Interviewer: The target is the UPF0738 protein AN957_08970 from Bacillaceae.

Target sequence: MKKKIKIINAEWNKNEELVLHVEEGASILEMKPMGQMLVDSDQLAFIYVVDKDDEYTYISIPESTWPKLKNALENCTAIYITDQNEQLLLTDFHEELSYLIENIKGNSNYGEVMVEKVEALFV

Starting minibinder: MKPNPENLKLTDEQLRKLFKAMRKLRREKGNKKQFKADYDPEDDLVLLYFINDKGELYVIILHNGKLKTERIN

The two are predicted to dock like this:
Amino acid sequence: MKKKIKIINAEWNKNEELVLHVEEGASILEMKPMGQMLVDSDQLAFIYVVDKDDEYTYISIPESTWPKLKNALENCTAIYITDQNEQLLLTDFHEELSYLIENIKGNSNYGEVMVEKVEALFV
Amino acid sequence: MKPNPENLKLTDEQLRKLFKAMRKLRREKGNKKQFKADYDPEDDLVLLYFINDKGELYVIILHNGKLKTERIN
């Protein structure tokens, strides 16, 4: 089972860039962004894949952050994750998230709840 | 089955290969929607199914560590 680290908060930095805060106790030190996203329809989350120590780790980005993700997409703003000590740019985020949104719209294979929420917010 | 790889409990090596193939398919054929996934761990077989805006159906096959992509319609 892949290690999963949850995002618990999202906020804008002084440069109006989006910063996603990982759960307490998680470290992002030496993580590499892989430029790949997935969907976790059961948890109503998007997944961003990072590499740490030659193993994939899933960064889980829950529905509660999606209004800010929408804003970041519309404004083409950079998106970072942070723990208390490090910050990491999530490369290719806009491209990957846009692809996932288009893949989910009208696609009942992702489940009715996931499709409905994505369609309602990301029109 | 839901159409995304994280539900399949795949290895990192399997994921690296599938991610490359998915990105290539999207780049070359305008792949827009993943609509099905099949996984048989006993046969070391993963199948991901996609349809593009032209109605072309593609399958990415990872079988015994070997990738191929086929159009199926």

Designer: All structures and outcomes here are computed predictions, and none is an experimental measurement.

Interviewer: The first variant has Glu6→Val in the binder. What does the glutamate touch, and what happens?

Designer: Glu6 sits in a loop against target Leu38, Asp40 and Tyr58, its negative charge close to that of Asp40. Predicted binding is about unchanged, so the starting design remains the reference. Valine keeps the Asp40 and Tyr58 contacts, and losing Leu38 may offset any relief from repulsion.

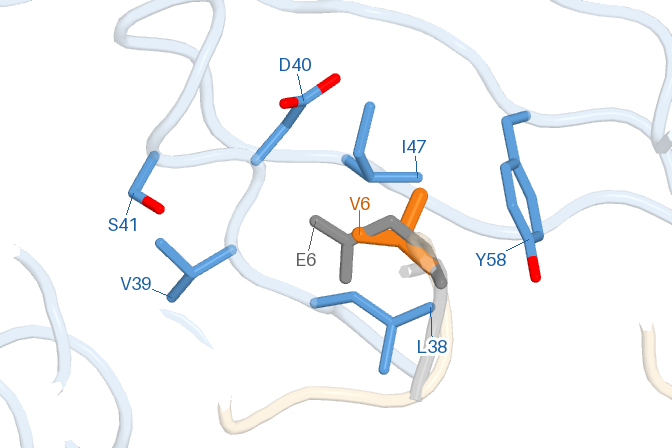
Glu6→Val, with the old side chain gray, the new one orange, and target residues including Leu38, Asp40 and Tyr58 blue. These views use one predicted model apiece and draw its polar contacts as dashes; a bond that most other predictions lack is treated as absent in the text.

Interviewer: What about Phe19→Ile?

Designer: Phe19, in the binder's first helix, rests on target Gln36, Leu38, Val49 and Tyr56. The mutation is predicted to diminish binding and is dropped. No reliable bound arrangement emerges, but a smaller, branched side chain probably cannot cover this patch as the ring does.

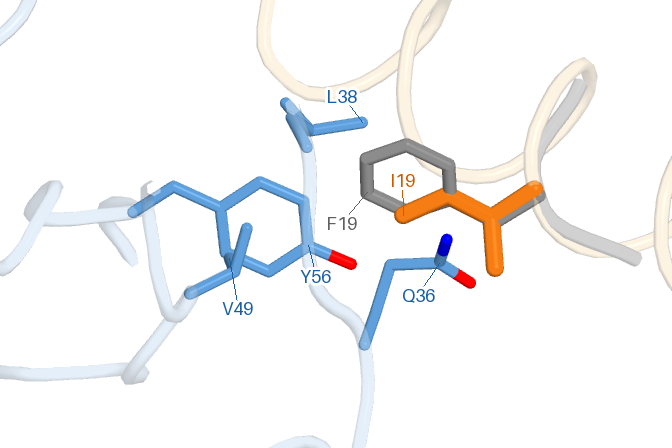
Phe19→Ile beside target Gln36, Leu38, Val49 and Tyr56.

Interviewer: And Lys2→Arg, Asn4→Asp and Arg23→Met together?

Designer: In the binder's loop, Lys2 forms a salt bridge with target Asp42, while Asn4 hydrogen-bonds to the target's Val39 backbone and touches its Tyr110. Helical Arg23 bonds to the backbone of target Gly35. The trio is predicted to diminish binding greatly, so the reference stands. The variant's placement is uncertain, and no single mutation can be blamed.

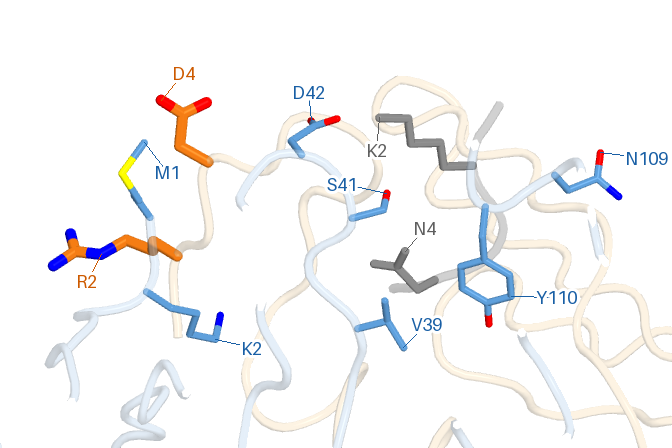
Lys2→Arg and Asn4→Asp, overlaid on the reference pose near target Val39, Asp42 and Tyr110.

Interviewer: What does Arg23→Lys do alone?

Designer: It replaces the arginine bonded to target Gly35. This is predicted to boost binding, and the variant becomes the reference. Lysine makes the same backbone hydrogen bond, so the contacts do not explain the gain.

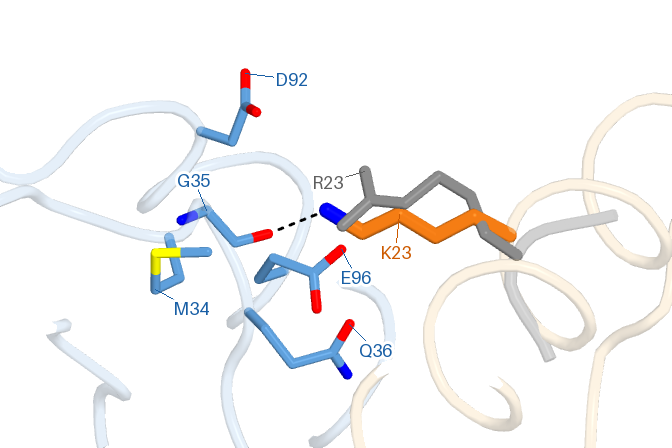
Arg23→Lys near target Gly35, Gln36 and Glu96.

Interviewer: How does Asn31→Thr fare?

Designer: In the reference, this loop asparagine only grazes target Tyr99. A boost in binding is predicted, and Thr31 is carried forward. Its contact with the tyrosine is just as faint, leaving the reason unclear.

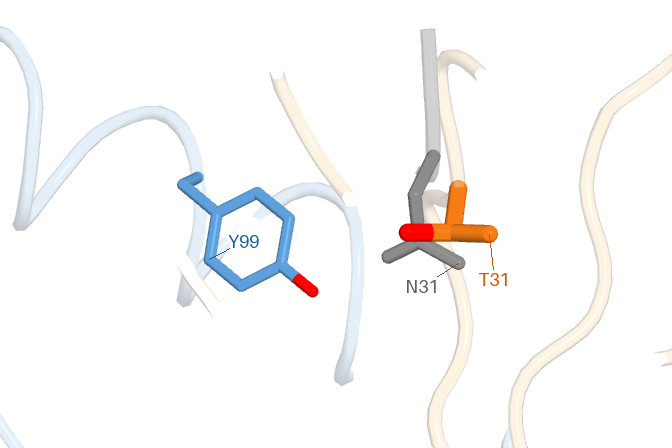
Asn31→Thr beside target Tyr99.

Interviewer: Suppose Arg16→Leu, Thr31→Gly and Lys33→Glu come together.

Designer: Helical Arg16 brushes target Tyr56, as Thr31 does target Tyr99. Lys33, in the binder's first strand, hydrogen-bonds to the target backbone at Glu102 and Lys105 and lies against its Asn103. These mutations are predicted to diminish binding sharply and are discarded. There is no dependable pose to inspect. Glutamate cannot donate hydrogen bonds to backbone carbonyls as lysine can, which may matter, but its effect is not isolated.

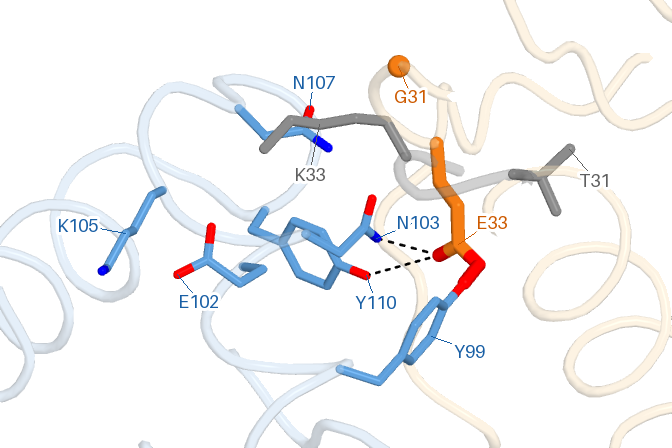
Lys33→Glu and Thr31→Gly near target Tyr99, Glu102, Asn103 and Lys105.

Interviewer: What happens with Thr11→Glu?

Designer: Thr11, just before the helix, makes slight contact with target Lys2. Glutamate is predicted to diminish binding, so threonine stays. The new side chain finds no steady partner. Binder Glu6 and Lys23 gain packing, but the binder loses salt bridges to target Asp42 and Lys4 and its bond to the target's Val39 backbone, suggesting that the loop shifts unfavorably.

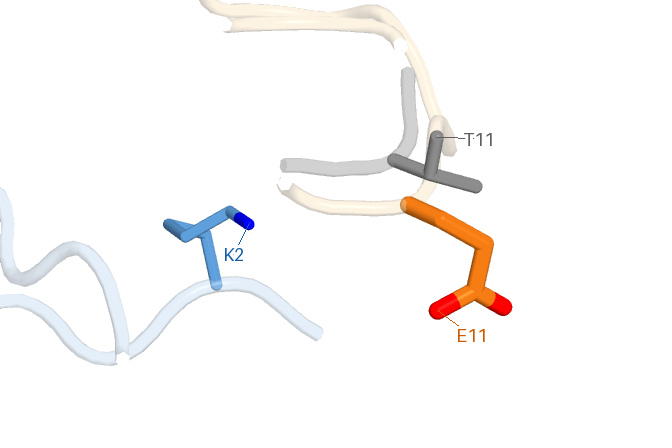
Thr11→Glu beside target Lys2.

Interviewer: And Pro5→Ile?

Designer: This loop proline lies against target Leu38. The mutation is predicted to boost binding greatly, giving a new reference. Isoleucine meets the same leucine, while binder Asn4 trades its bond to target Val39 for one to Ser41. Binder Glu6 gains contact with target Ile47, and binder Asn7 bonds to target Asp42. Removing proline's backbone constraint may let the loop settle better while preserving a hydrophobic contact.

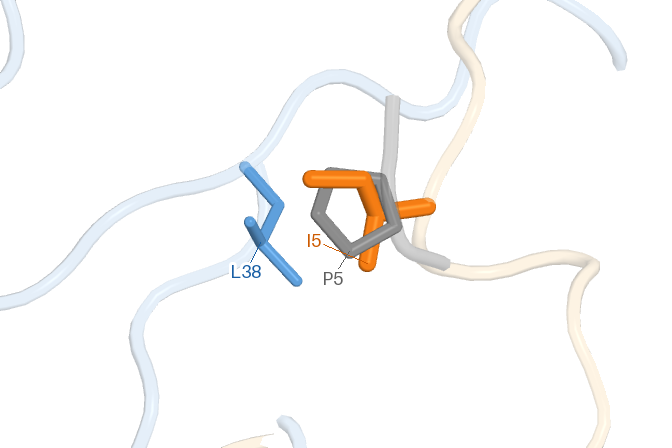
Pro5→Ile beside target Leu38.

Interviewer: What about combining Asn4→Phe, Glu6→Gln and Phe35→Ser?

Designer: Asn4 bonds to target Ser41, Glu6 touches target Asp40, Ile47 and Tyr58, and the strand residue Phe35 bonds through its backbone to target Asn109. Binding is predicted to diminish steeply, and none is kept. Phe4 rests on target Ser41, Asn109 and Tyr110, Gln6 bonds to the target's Val39 backbone, and Ser35 hardly reaches Asn109. Lost hydrogen bonds at binder positions 4, 7 and 35 may outweigh the new contacts, though the mutations cannot be separated.

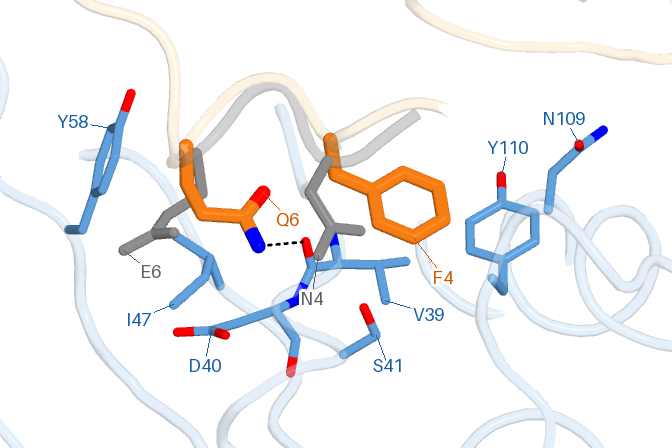
Glu6→Gln and Asn4→Phe near target Val39, Asp40, Ser41 and Tyr110.

Interviewer: What does Asn4→Asp do by itself?

Designer: The asparagine hydrogen-bonds to target Ser41. Aspartate is predicted to boost binding and joins the reference. It bonds to both the side chain and backbone of Ser41 and touches target Tyr110. Elsewhere, binder Lys2, Lys32 and Lys33 gain contacts with target Ser41, Glu102 and Asn103 respectively, while the Ile47 contact goes. A carboxylate is a strong hydrogen-bond acceptor, which may outweigh repulsion from nearby target Asp40. The earlier trio containing this mutation probably suffered from its other changes or its different background.

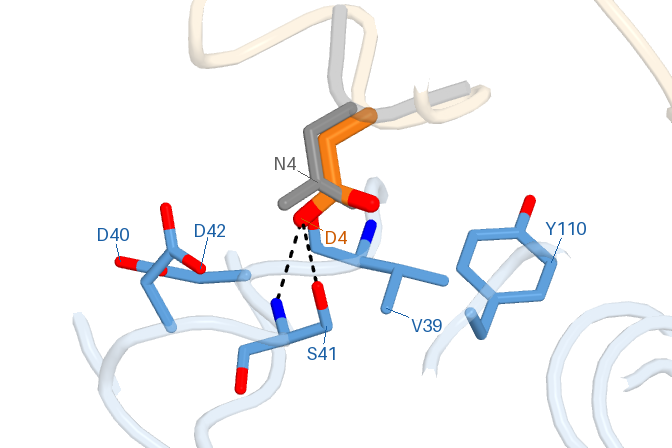
Asn4→Asp near target Asp40, Ser41 and Tyr110.

Interviewer: How about Lys32→Met?

Designer: Lys32, in the strand, leans on target Glu102. The prediction is diminished binding, so lysine stays. Met32 makes a backbone bond to target Tyr99, but binder Asp4 and Lys33 lose their packing on target Tyr110 and Asn103. A positive charge may suit this spot beside a glutamate.

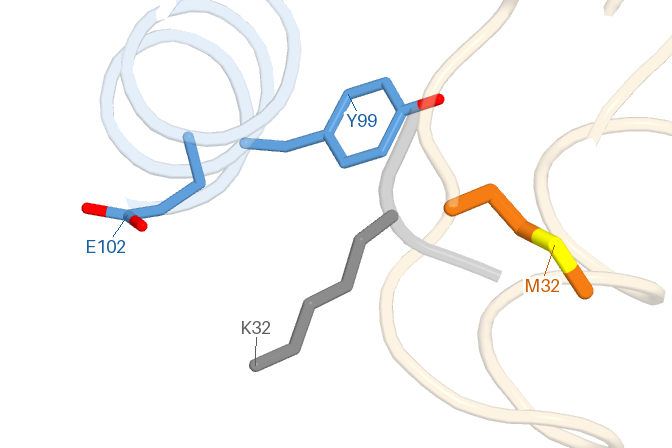
Lys32→Met beside target Tyr99 and Glu102.

Interviewer: And Phe35→Arg?

Designer: Phe35 has its backbone bond to target Asn109. Arginine is predicted to diminish binding severely and is rejected. The complex cannot be modelled with confidence. A backbone bond does not explain a side-chain preference, but a hydrophobic residue may help hold the binder's strand in place.

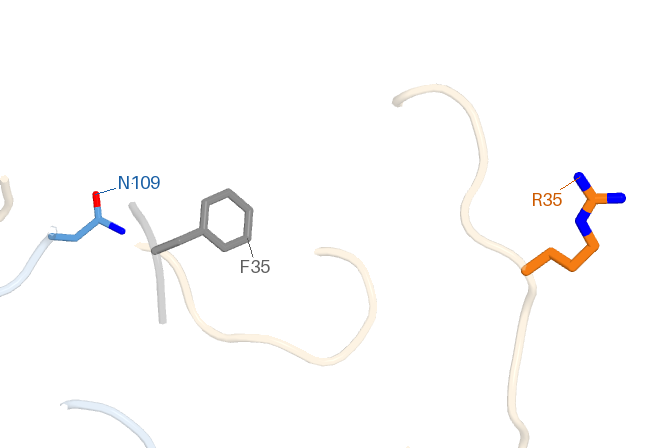
Phe35→Arg, overlaid on the reference pose beside target Asn109.

Interviewer: What comes of Asp4→Ser?

Designer: Asp4 has its two bonds to target Ser41 and its contact with target Tyr110. Serine is predicted to diminish binding, so aspartate remains. Ser4 bonds to the target's Val39 backbone instead. Its short hydroxyl probably cannot reproduce the carboxylate's hold on Ser41.

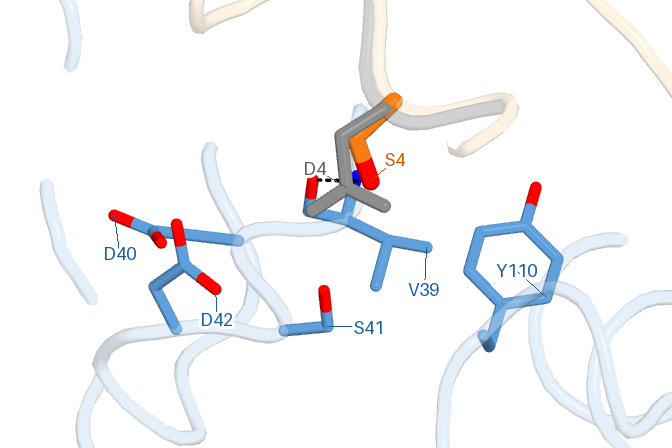
Asp4→Ser near target Val39, Ser41 and Tyr110.

Interviewer: What about Lys32→Leu?

Designer: Again the lysine starts against target Glu102. This mutation is also predicted to diminish binding, and the reference holds. Like methionine, leucine bonds through its backbone to target Tyr99, and the same packing is lost. Binder Arg26 gains a salt bridge to target Glu95, but binder Asp4 nears the like charge of target Asp42. Two similar results with nonpolar residues suggest that lysine's charge matters.

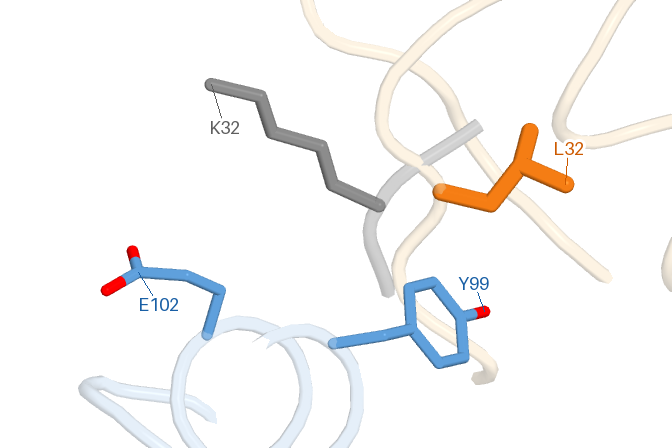
Lys32→Leu beside target Tyr99 and Glu102.

Interviewer: How do Glu6→Val, Lys9→Asp and Phe35→Leu do together?

Designer: In this reference, Glu6 forms a salt bridge with target Lys4, touches its Tyr58 and lies near its Asp40. Lys9, in the loop, grazes target Met1, and Phe35 bonds to target Asn109. The combination is predicted to boost binding, and all three are carried forward. Val6 rests on target Asp40 and Tyr58, Asp9 touches Met1 and bonds to its backbone, and Leu35 preserves the strand's backbone bond. Binder Asp12 also gains contact with target Glu55. The Met1 bond may help, but credit cannot be assigned, and Glu6→Val alone is about neutral in the starting design.

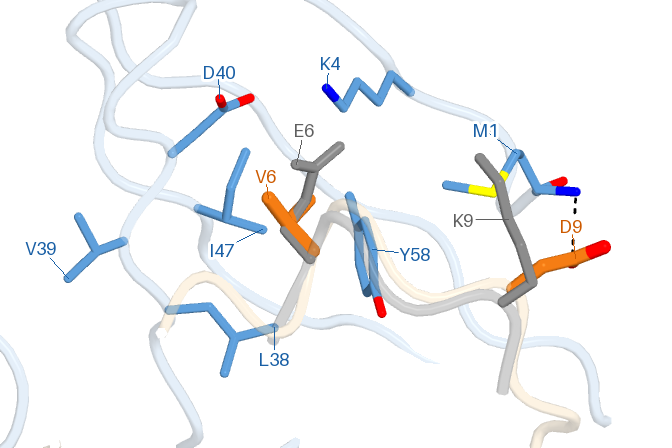
Glu6→Val and Lys9→Asp near target Met1, Lys4, Asp40 and Tyr58.

Interviewer: And Gln34→Met?

Designer: This strand residue bonds through its backbone to target Asn103 and Asn107. Predicted binding stays about level, so glutamine is retained. Methionine keeps both bonds, probably because neither needs the side chain, and binder Asp4 gains packing on target Ser41.

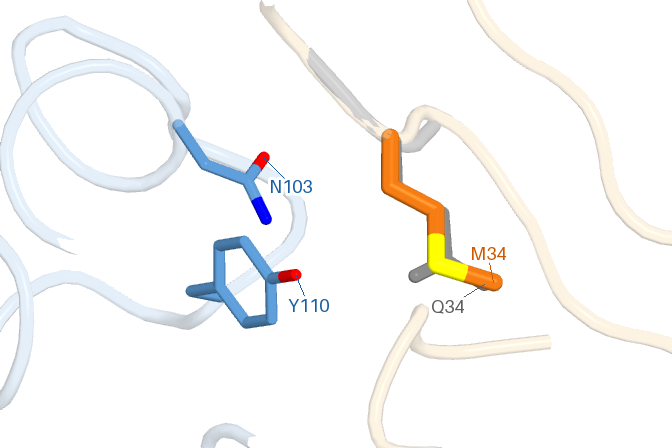
Gln34→Met near target Asn103 and Tyr110.

Interviewer: What does Asn7→Ser do?

Designer: Asn7 hydrogen-bonds from the loop to target Asp42. Little change in binding is predicted, and the reference stays. Serine only skims Asp42, and binder Asp9 and Asp12 lose packing on target Met1 and Glu55, suggesting that these contacts contribute little.

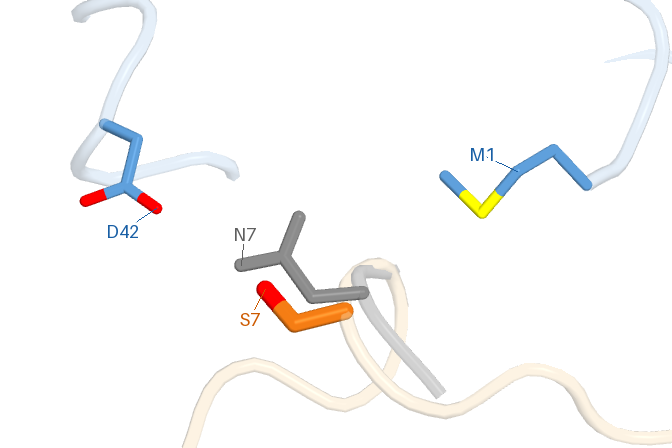
Asn7→Ser near target Met1 and Asp42.

Interviewer: Which design is best overall?

Designer: The one carrying Asn4→Asp, Pro5→Ile, Glu6→Val, Lys9→Asp, Arg23→Lys, Asn31→Thr and Phe35→Leu. Together these are predicted to boost binding greatly over the start, with a confidently modelled interface.

Its sequence: MKPDIVNLDLTDEQLRKLFKAMKKLRREKGTKKQLKADYDPEDDLVLLYFINDKGELYVIILHNGKLKTERIN

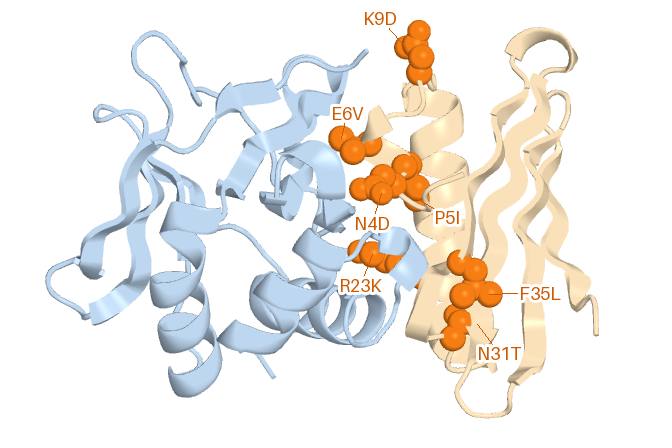
The final complex, with the target pale blue, the binder pale orange and side chains that differ from the start as orange spheres.

Interviewer: So what does this target want from a binder?

Designer: In the binder's opening loop, the predictions favor aspartate at position 4 to bond with target Ser41, and isoleucine over proline at 5 against target Leu38. Position 6 tolerates valine, and 7 tolerates serine.

In the helix, they favor an aromatic Phe19 over target Gln36, Leu38, Val49 and Tyr56, and lysine at 23 by target Gly35. Modelled salt bridges flank that patch, joining binder Asp12 to target Lys2, and binder Lys23 and Arg26 to target Glu96.

In the strand, they favor lysine at 32 and retain Lys33, which bonds to the target backbone. Positions 34 and 35 bond through their own backbones to target Asn103, Asn107 and Asn109, yet 35 appears to need a hydrophobic side chain such as phenylalanine or leucine.

The predictions argue against serine at binder position 4, glutamate at 11, isoleucine at 19, methionine or leucine at 32, and above all arginine at 35.